# A nanobody at the tryptophan site of L-rhamnose mutarotase

A tryptophan on a strand of L-rhamnose mutarotase from Bacillota marks the site this nanobody covers. A second tryptophan lies beside it, with helices and loops around the pair. All structures and outcomes here are predictions from models, and none has been checked by experiment.

Target sequence: MNKSNKYAWTWRIKEEYLDEYVRMHENPWPEVLEEHKKAGIRNYSIFQNGNQFFYCFECDDVKAAFDYLSKSEICQKWNSITSKMVEGSFDLSDENTIRPLKEIFYLE

Starting nanobody: QLQLVESGGGLVQAGGSMRLSCAASGTDNLPYMGWHRQAPGKQRELVAKIFMYMMFYDDSVKGRFTISRDNTKNTVYLQMNSLKVEDTAVYYCAAASFDDVTRLYWGQGTQVTVSS

Predicted complex (target, then binder):
Amino acid sequence: MNKSNKYAWTWRIKEEYLDEYVRMHENPWPEVLEEHKKAGIRNYSIFQNGNQFFYCFECDDVKAAFDYLSKSEICQKWNSITSKMVEGSFDLSDENTIRPLKEIFYLE
Amino acid sequence: QLQLVESGGGLVQAGGSMRLSCAASGTDNLPYMGWHRQAPGKQRELVAKIFMYMMFYDDSVKGRFTISRDNTKNTVYLQMNSLKVEDTAVYYCAAASFDDVTRLYWGQGTQVTVSS
């Protein structure tokens, strides 16, 4: 059973936005970084395999973090740009779907 | 077990507004909550969703509909403005949980009818 404060998911990025998406995350807006830190997000990593991306972060109170970030003007502006780049629907039978991931192993 | 209950549907005149609510019970670990709709003779389609803290909208509703979430009540809302006859459909709440990543859970649906 997953007992950690880790949250992970995966989705695909549209091919026409792939280079732009990677560049944005290699040179993120500093204010967006600060807002995630203020929300209590730490150890946030993004992994790429082709146009499939994998995300993981740690957070002690993810509901409070999401509430904070959803009200952050700069983070919402960032998300309004990046959300257009995400491919697929939330259909778990579709391999291109957006998928939350379950942690099945952890070693301290 | 996750359960979803929609409310707020009904009859509204074109150009009007309506707010739908969906309350979730059974778990509060929900990375995904969203709204889909199904018009008679059509397939169920995404309207709007919140995944994590990001909002996604179908192009047909962008600028008119707003999805929001009250994490303290475990409730998602759909504010529908400038309604059109083509928005007439059964609206379904959907959610996914980190506890069971293989399932998308659905509410029973609420009818929205937009009259000209």

Numbering runs sequentially along each chain and follows no antibody scheme. The target's tryptophan is W9, and its neighbour is W11. The binder's CDR2 loop brings F51, M52, Y53, M54 and F56 to this area, while CDR1 and CDR3 meet the target around P100. Each round alters the baseline, the best design so far, and its substitutions are carried forward only if predicted binding improves.

## CDR2 and its flanking loops

Round 1 changes M to R at position 52 and M to I at position 55 in CDR2, with V to I at position 101 in CDR3. Predicted binding is essentially unchanged. The arginine keeps the methionine's contacts with target W9 and F66, and trades F57 for a hydrogen bond to Y44. Its long aliphatic stem may stand in for methionine. Binder position 55 stays peripheral, while I101 extends to target K102.

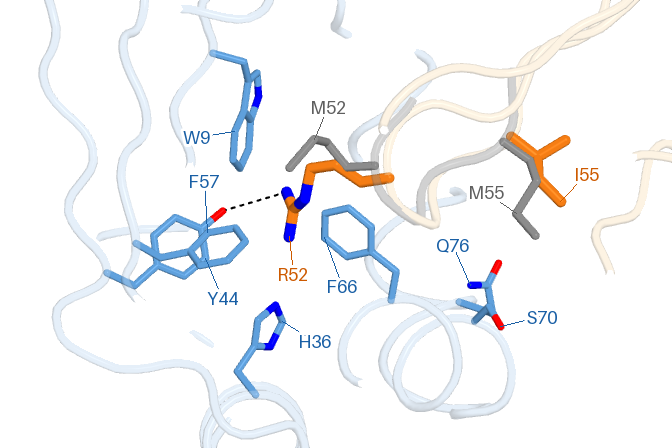
M to R at position 52 and M to I at position 55, with old side chains gray, new ones orange, and target residues including W9, Y44 and F66 blue. Here and below, any dashes link polar atoms that lie close in one sampled model; the discussion ignores those that don't recur across predictions.

Round 2 makes three CDR2 substitutions: F to I at position 51, M to V at position 55 and F to H at position 56. Predicted affinity falls. The isoleucine retains target F90 and I98 but loses W9, W11 and P100. The histidine gives up the phenylalanine's packing against target W11, S83 and V86, and the valine merely grazes Q76. Thinner cover over the tryptophans is a plausible cause.

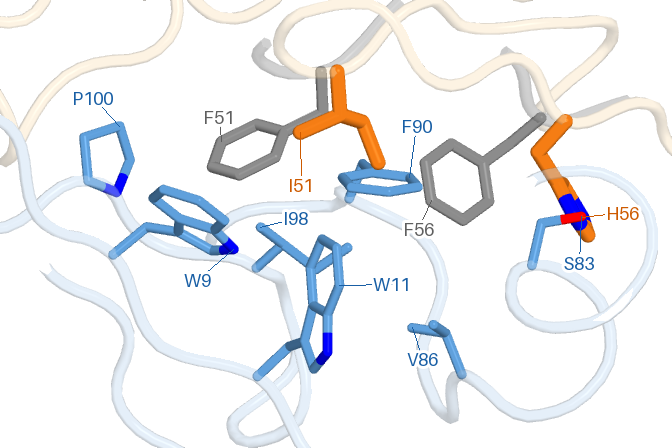
F to I at position 51 and F to H at position 56, with target W9, W11, V86 and I98.

In round 3, D to N at position 28 in CDR1 accompanies L to I at position 104 in CDR3. Predicted affinity holds about level. The neutral asparagine still lies against target K63 but cannot keep the aspartate's salt bridge. The isoleucine sits more firmly on target L92, and binder N71 gains a hydrogen bond to target D67. Either the salt bridge contributes little or these gains offset it.

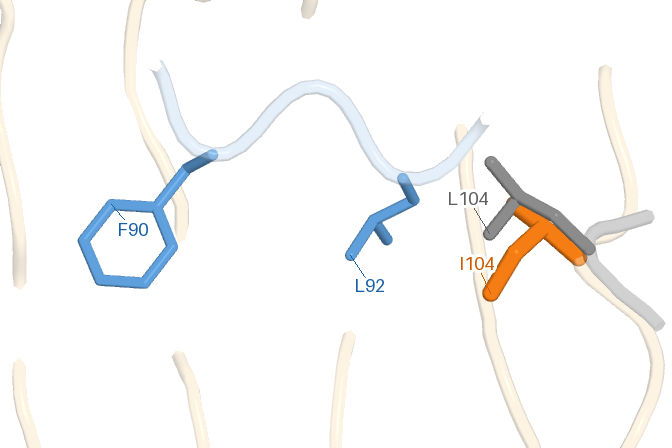
L to I at position 104, with target F90 and L92.

Round 4 combines Y to I at position 32 in CDR1, F to M at position 51 and V to I at position 101. The modelled interaction is about as strong as before. The methionine keeps target W9, W11 and I98 but releases F90 and P100, both of which binder I32 touches, along with target L92. Binder I101 loses target L101. Hydrophobic contact seems mostly to be redistributed.

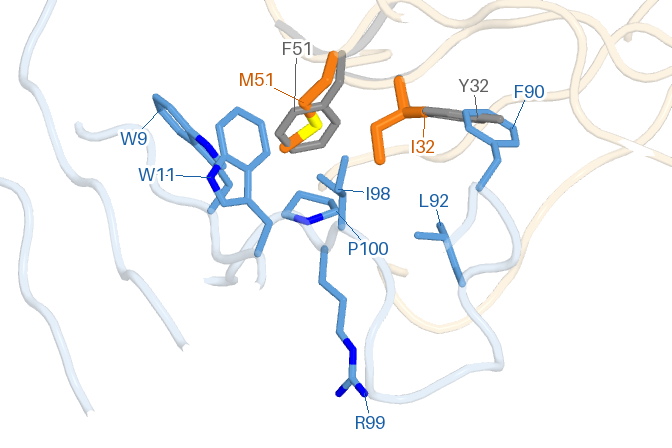
F to M at position 51 and Y to I at position 32, with target W9, W11, F90 and P100.

Round 5 changes M to S at position 33 in CDR1, along with V to I at position 101 and T to D at position 102 in CDR3. The combination is predicted to improve binding and becomes the baseline. The isoleucine adds target K102 to the valine's P100 and L101, while neither the serine nor the aspartate has a lasting partner. Binder F51 exchanges target F90 for R99, and framework residue L46 picks up F90. Because the same isoleucine appears in two neutral rounds, these contacts do not clearly explain the gain.

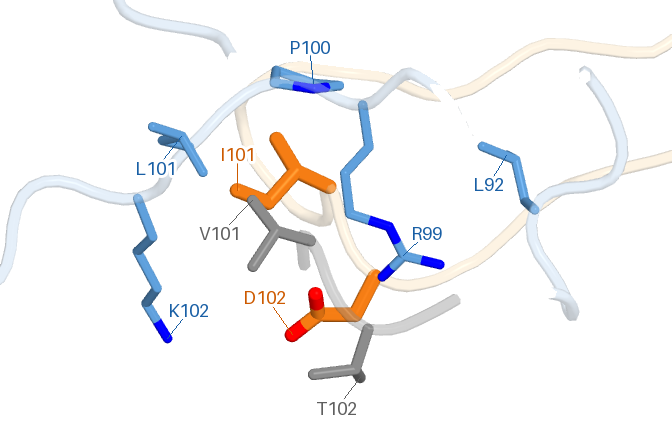
V to I at position 101 and T to D at position 102, with target P100, L101 and K102.

## Between the tryptophans and the helices

Round 6 tries D to L at position 28, K to I at position 49 in CDR2 and F to M at position 51. Predicted binding hardly moves. The salt bridge to target K63 disappears again, and binder position 49 stays against target F90. The methionine loses target W9 but preserves W11, I98, R99 and P100, suggesting that a long, flexible side chain can do much of the ring's work.

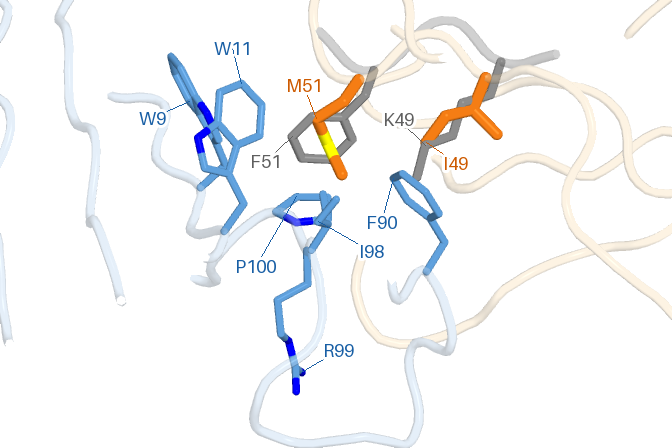
F to M at position 51 and K to I at position 49, with target W9, W11, F90 and I98.

Round 7 introduces Y to R at position 53, I to T at position 101 and D to E at position 102. Predicted affinity decreases. The arginine still rests on target F66 and L69, but the tyrosine's hydrogen bonds to target H36 and Y44 vanish and the binder shifts. Contacts at the two CDR3 positions stay as they were, which points to position 53 without isolating it.

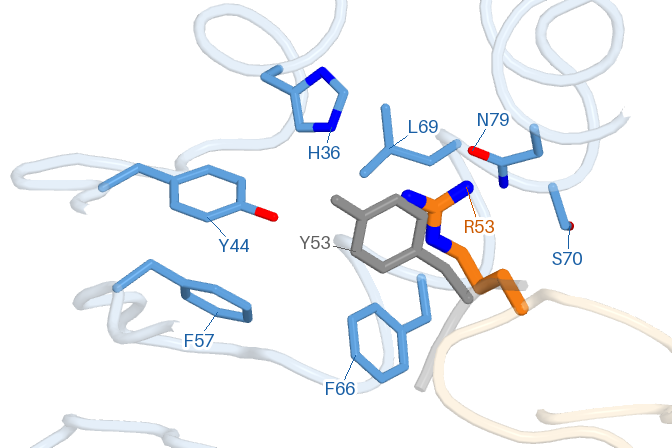
Y to R at position 53, with target H36, Y44, F66 and L69.

Round 8 pairs F to I at position 51 with D to P at position 102. The modelled interaction gets weaker. The isoleucine holds target W11 and I98 but loses W9, R99 and P100, and the proline only brushes L92. The binder also moves, and its D28 parts from target K63. A short, branched side chain may underfill position 51, though proline could also distort CDR3.

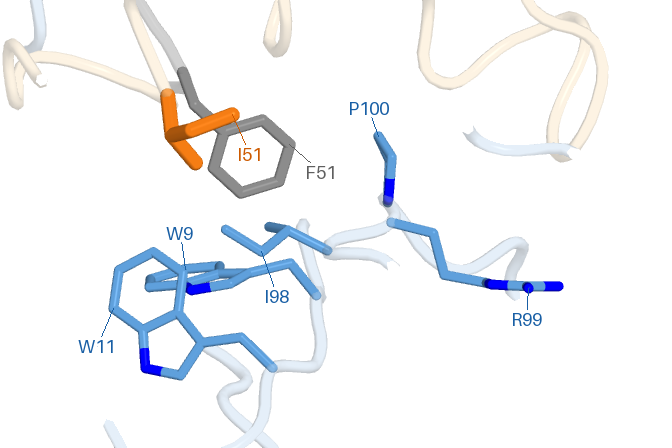
F to I at position 51, with target W9, W11, I98, R99 and P100.

In round 9, F to L at position 51 and F to H at position 56 are together predicted to impair binding. The leucine loses target W9 and R99. The smaller, more polar histidine keeps target S83 but leaves W11, V86 and F90. As in round 2, both phenylalanines go at once, so the cost cannot be divided between them.

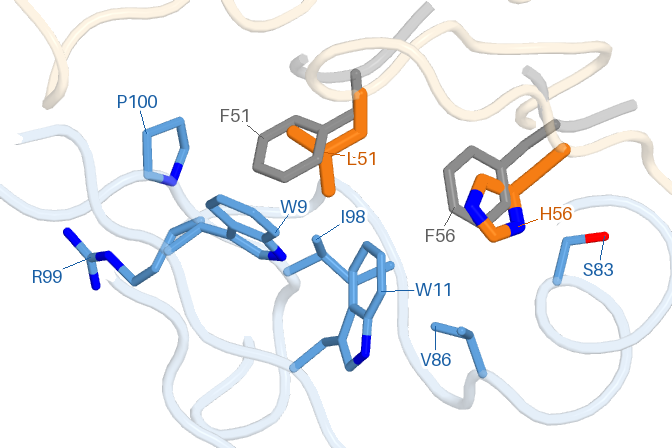
F to L at position 51 and F to H at position 56, with target W9, W11, S83 and V86.

Round 10 changes M to W at position 52 and I to L at position 101. Predicted affinity stays about the same. The new tryptophan retains target W9 and F66 and adds P100, while the leucine withdraws from target L101 and K102. Position 52 appears to have room for bulk, although a gain there could mask a loss in CDR3.

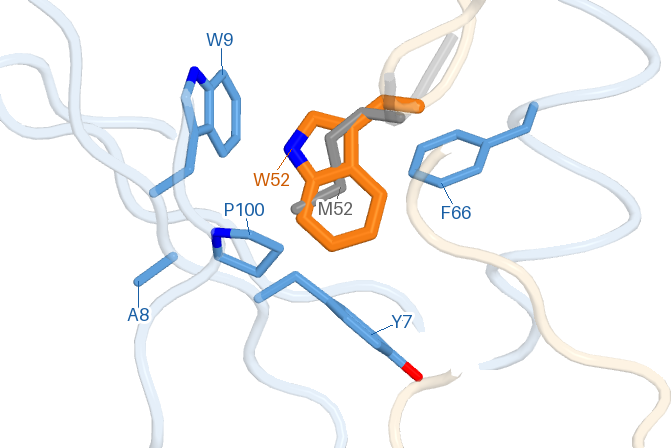
M to W at position 52, with target W9, F66 and P100.

## CDR1 and CDR3 near target Y7 and P100

Round 11 makes one substitution in CDR1, P to Q at position 31. Predicted binding is effectively unchanged. Glutamine lies against target P100 as proline does, and its amide finds no hydrogen-bond partner on the target. Elsewhere, binder Y53 gains a backbone hydrogen bond with target Q76, while binder N71 loses one with target K63.

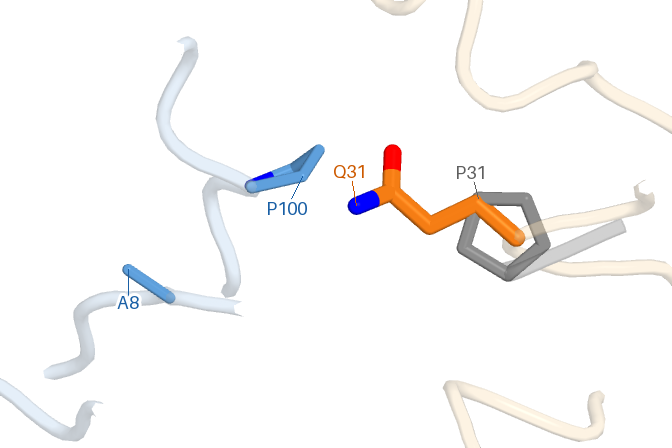
P to Q at position 31, with target A8 and P100.

Round 12 alters CDR3 with F to M at position 98 and L to W at position 104. Predicted affinity rises, and both substitutions join the baseline. Each keeps its predecessor's partner, target Y7 for the methionine and target L92 for the tryptophan. In CDR1, P31 moves from target P100 to F66, Y32 takes up target P100, and N29 meets target K63. The broad indole or the flexible methionine may fit better, but neither is tested alone.

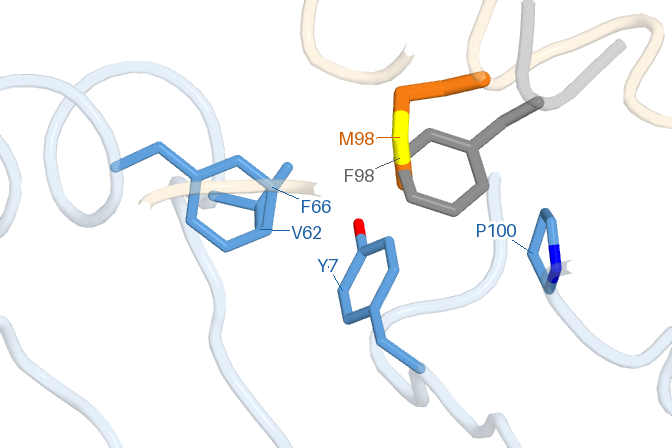
F to M at position 98, with target Y7, V62, F66 and P100.

## CDR2 side chains, from target H36 to V86

Round 13 changes Y to A at position 53. Predicted binding is reduced. Alanine keeps only target L69, losing the packing against H36 and F66 and the hydrogen bonds with H36 and Q76. This single substitution ties the loss to the tyrosine, whose ring and hydroxyl probably suit a nonpolar pocket that also offers a polar partner.

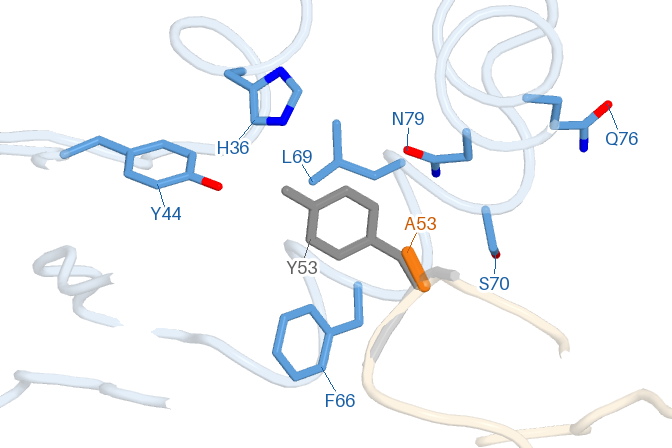
Y to A at position 53, with target H36, F66, L69 and Q76.

In round 14, M to D at position 52 is predicted to impair binding. Aspartate stays beside target F66 but loses W9 and F57, and a new salt bridge from binder D102 to target K102 does not make up the difference. Arginine and tryptophan both reach W9 in neutral rounds, so the likely problem is a short side chain placing negative charge among aromatic rings.

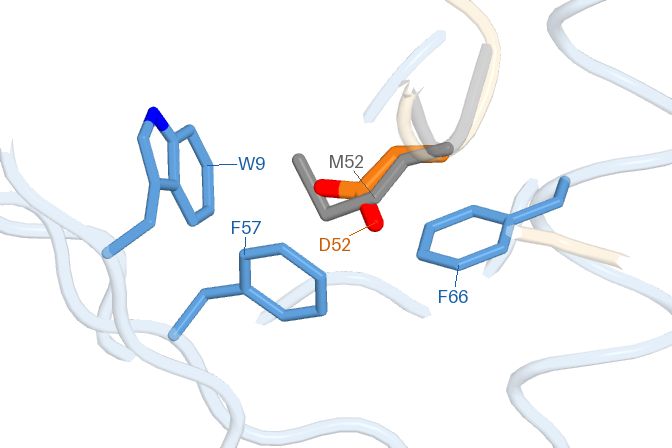
M to D at position 52, with target W9, F57 and F66.

Round 15 changes F to P at position 56. Predicted affinity falls sharply. The phenylalanine spans target W11, S83 and V86, whereas proline makes no persistent contact. Losing this hydrophobic cover is a likely cause, consistent with both histidine variants. Proline also restricts the backbone and removes its amide hydrogen, which may add to the cost.

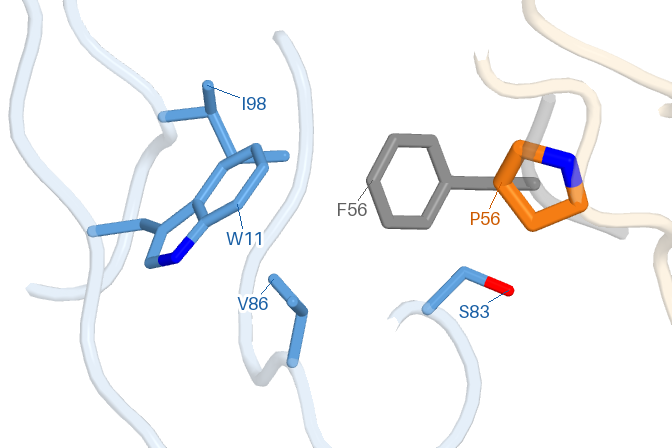
F to P at position 56, with target W11, S83 and V86.

## Where CDR1 meets CDR2

Round 16 combines D to T at position 28, P to I at position 31 and Y to I at position 53. The modelled interaction weakens. Binder T28 forms no salt bridge with target K63, and position 31 switches from target F66 to P100. Binder I53 keeps target F66 and L69 but loses the hydrogen bonds with H36 and Q76. Nonpolar contact alone may be insufficient there, though the CDR1 substitutions could contribute.

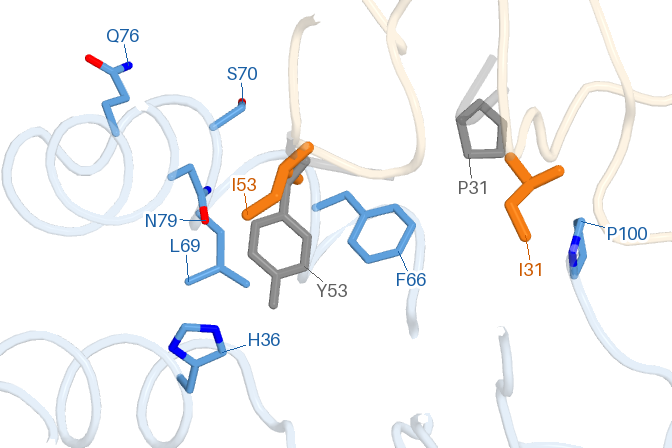
Y to I at position 53 and P to I at position 31, with target H36, F66, L69 and P100.

Round 17 changes I to F at position 50, F to Y at position 51 and Y to L at position 53, all in CDR2. Predicted binding is greatly reduced. Position 50 stays off the target, and binder Y51 loses target P100 but gains F90 and a hydrogen bond to the R99 backbone. The leucine settles among target W9, Y44, F57, F66 and L69, without the bonds to H36 and Q76. Those missing bonds fit earlier rounds, but such extensive packing leaves the size of the drop unexplained.

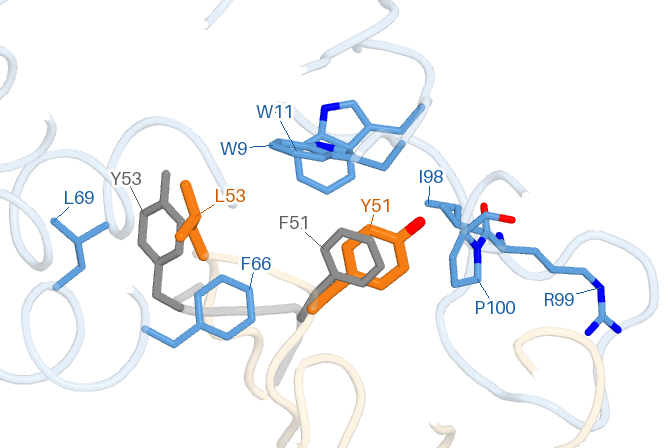
Y to L at position 53 and F to Y at position 51, with target W9, W11, F66 and R99.

Round 18 changes P to Y at position 31. Predicted affinity rises sharply, and this variant becomes the baseline. Where proline touches target F66, tyrosine lies along R99 and P100. Binder Y32 moves from target P100 to I98, and binder K49 leaves target F90 to hydrogen-bond with the backbone of S89 and T97. Since glutamine brings no gain on an earlier baseline, removing proline seems insufficient. The flat ring probably suits the target's proline ring and arginine stem.

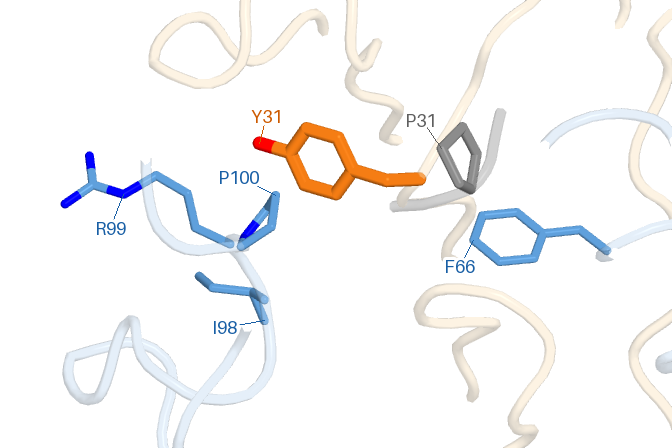
P to Y at position 31, with target F66, I98, R99 and P100.

Round 19 pairs Y to A at position 32 with M to L at position 52. The modelled interaction gets much weaker. The alanine loses target I98 and only skims L92, while the leucine keeps target W9 and F66 but loses P100. Binder K49 also loses its bonds to the target backbone, and new contacts from the binder's own H36 to target D91 and L92 do not compensate. Removing the ring may unsettle this edge, but the leucine's share is unknown.

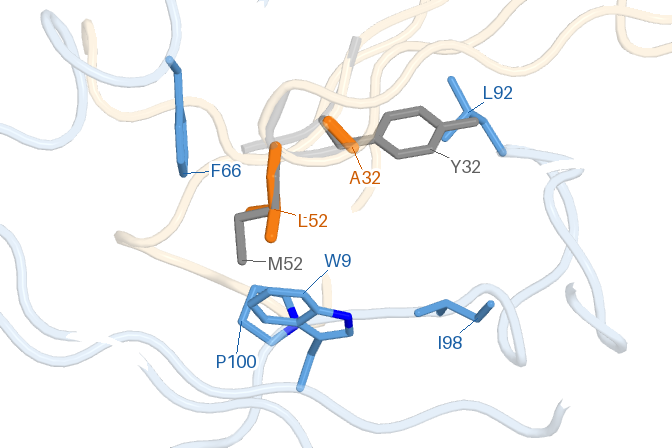
M to L at position 52 and Y to A at position 32, with target W9, F66, I98 and P100.

## The whole interface

The best design overall comes from round 18, with predicted binding far stronger than at the start. It carries Y31 and S33 in CDR1 and M98, I101, D102 and W104 in CDR3, while CDR2 keeps its starting sequence.

Final nanobody: QLQLVESGGGLVQAGGSMRLSCAASGTDNLYYSGWHRQAPGKQRELVAKIFMYMMFYDDSVKGRFTISRDNTKNTVYLQMNSLKVEDTAVYYCAAASMDDIDRWYWGQGTQVTVSS

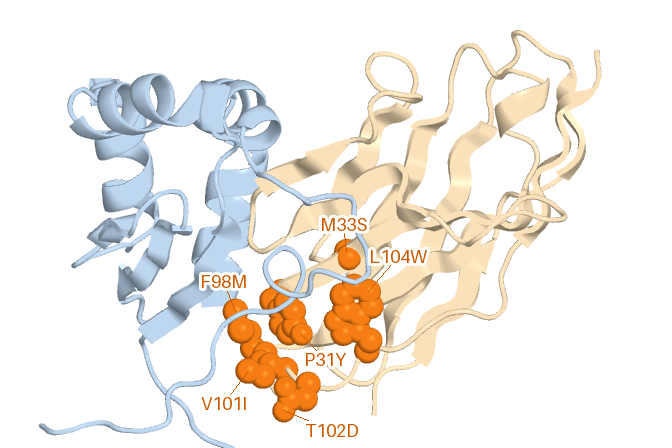
The final complex, with the target pale blue, the binder pale orange and side chains that differ from the start as orange spheres.

In this confidently predicted interface, CDR2 supplies the core. The predictions favor phenylalanine at binder position 51, bridging the target's tryptophans and its I98 to P100 stretch, with methionine tolerated in combination. They favor a long side chain at position 52 against target W9 and F66, tyrosine at 53 to join packing with a hydrogen bond to target H36, and phenylalanine at 56 over target W11, S83 and V86.

Around that core, the clearest predicted gain is tyrosine at binder position 31, against target R99 and P100, with Y32 retained beside it. In CDR3, the predictions favor hydrophobic M98, I101 and W104 together with D102, which ends up forming salt bridges to target R99 and K102, although none of these is tested alone. The charge at binder position 28 appears dispensable.

The predictions argue against aspartate at position 52, alanine at 53 and proline at 56. Less directly, because the evidence comes from combined substitutions, they also disfavor branched aliphatic residues at 51, arginine, isoleucine or leucine at 53, histidine at 56, and alanine at 32 paired with leucine at 52.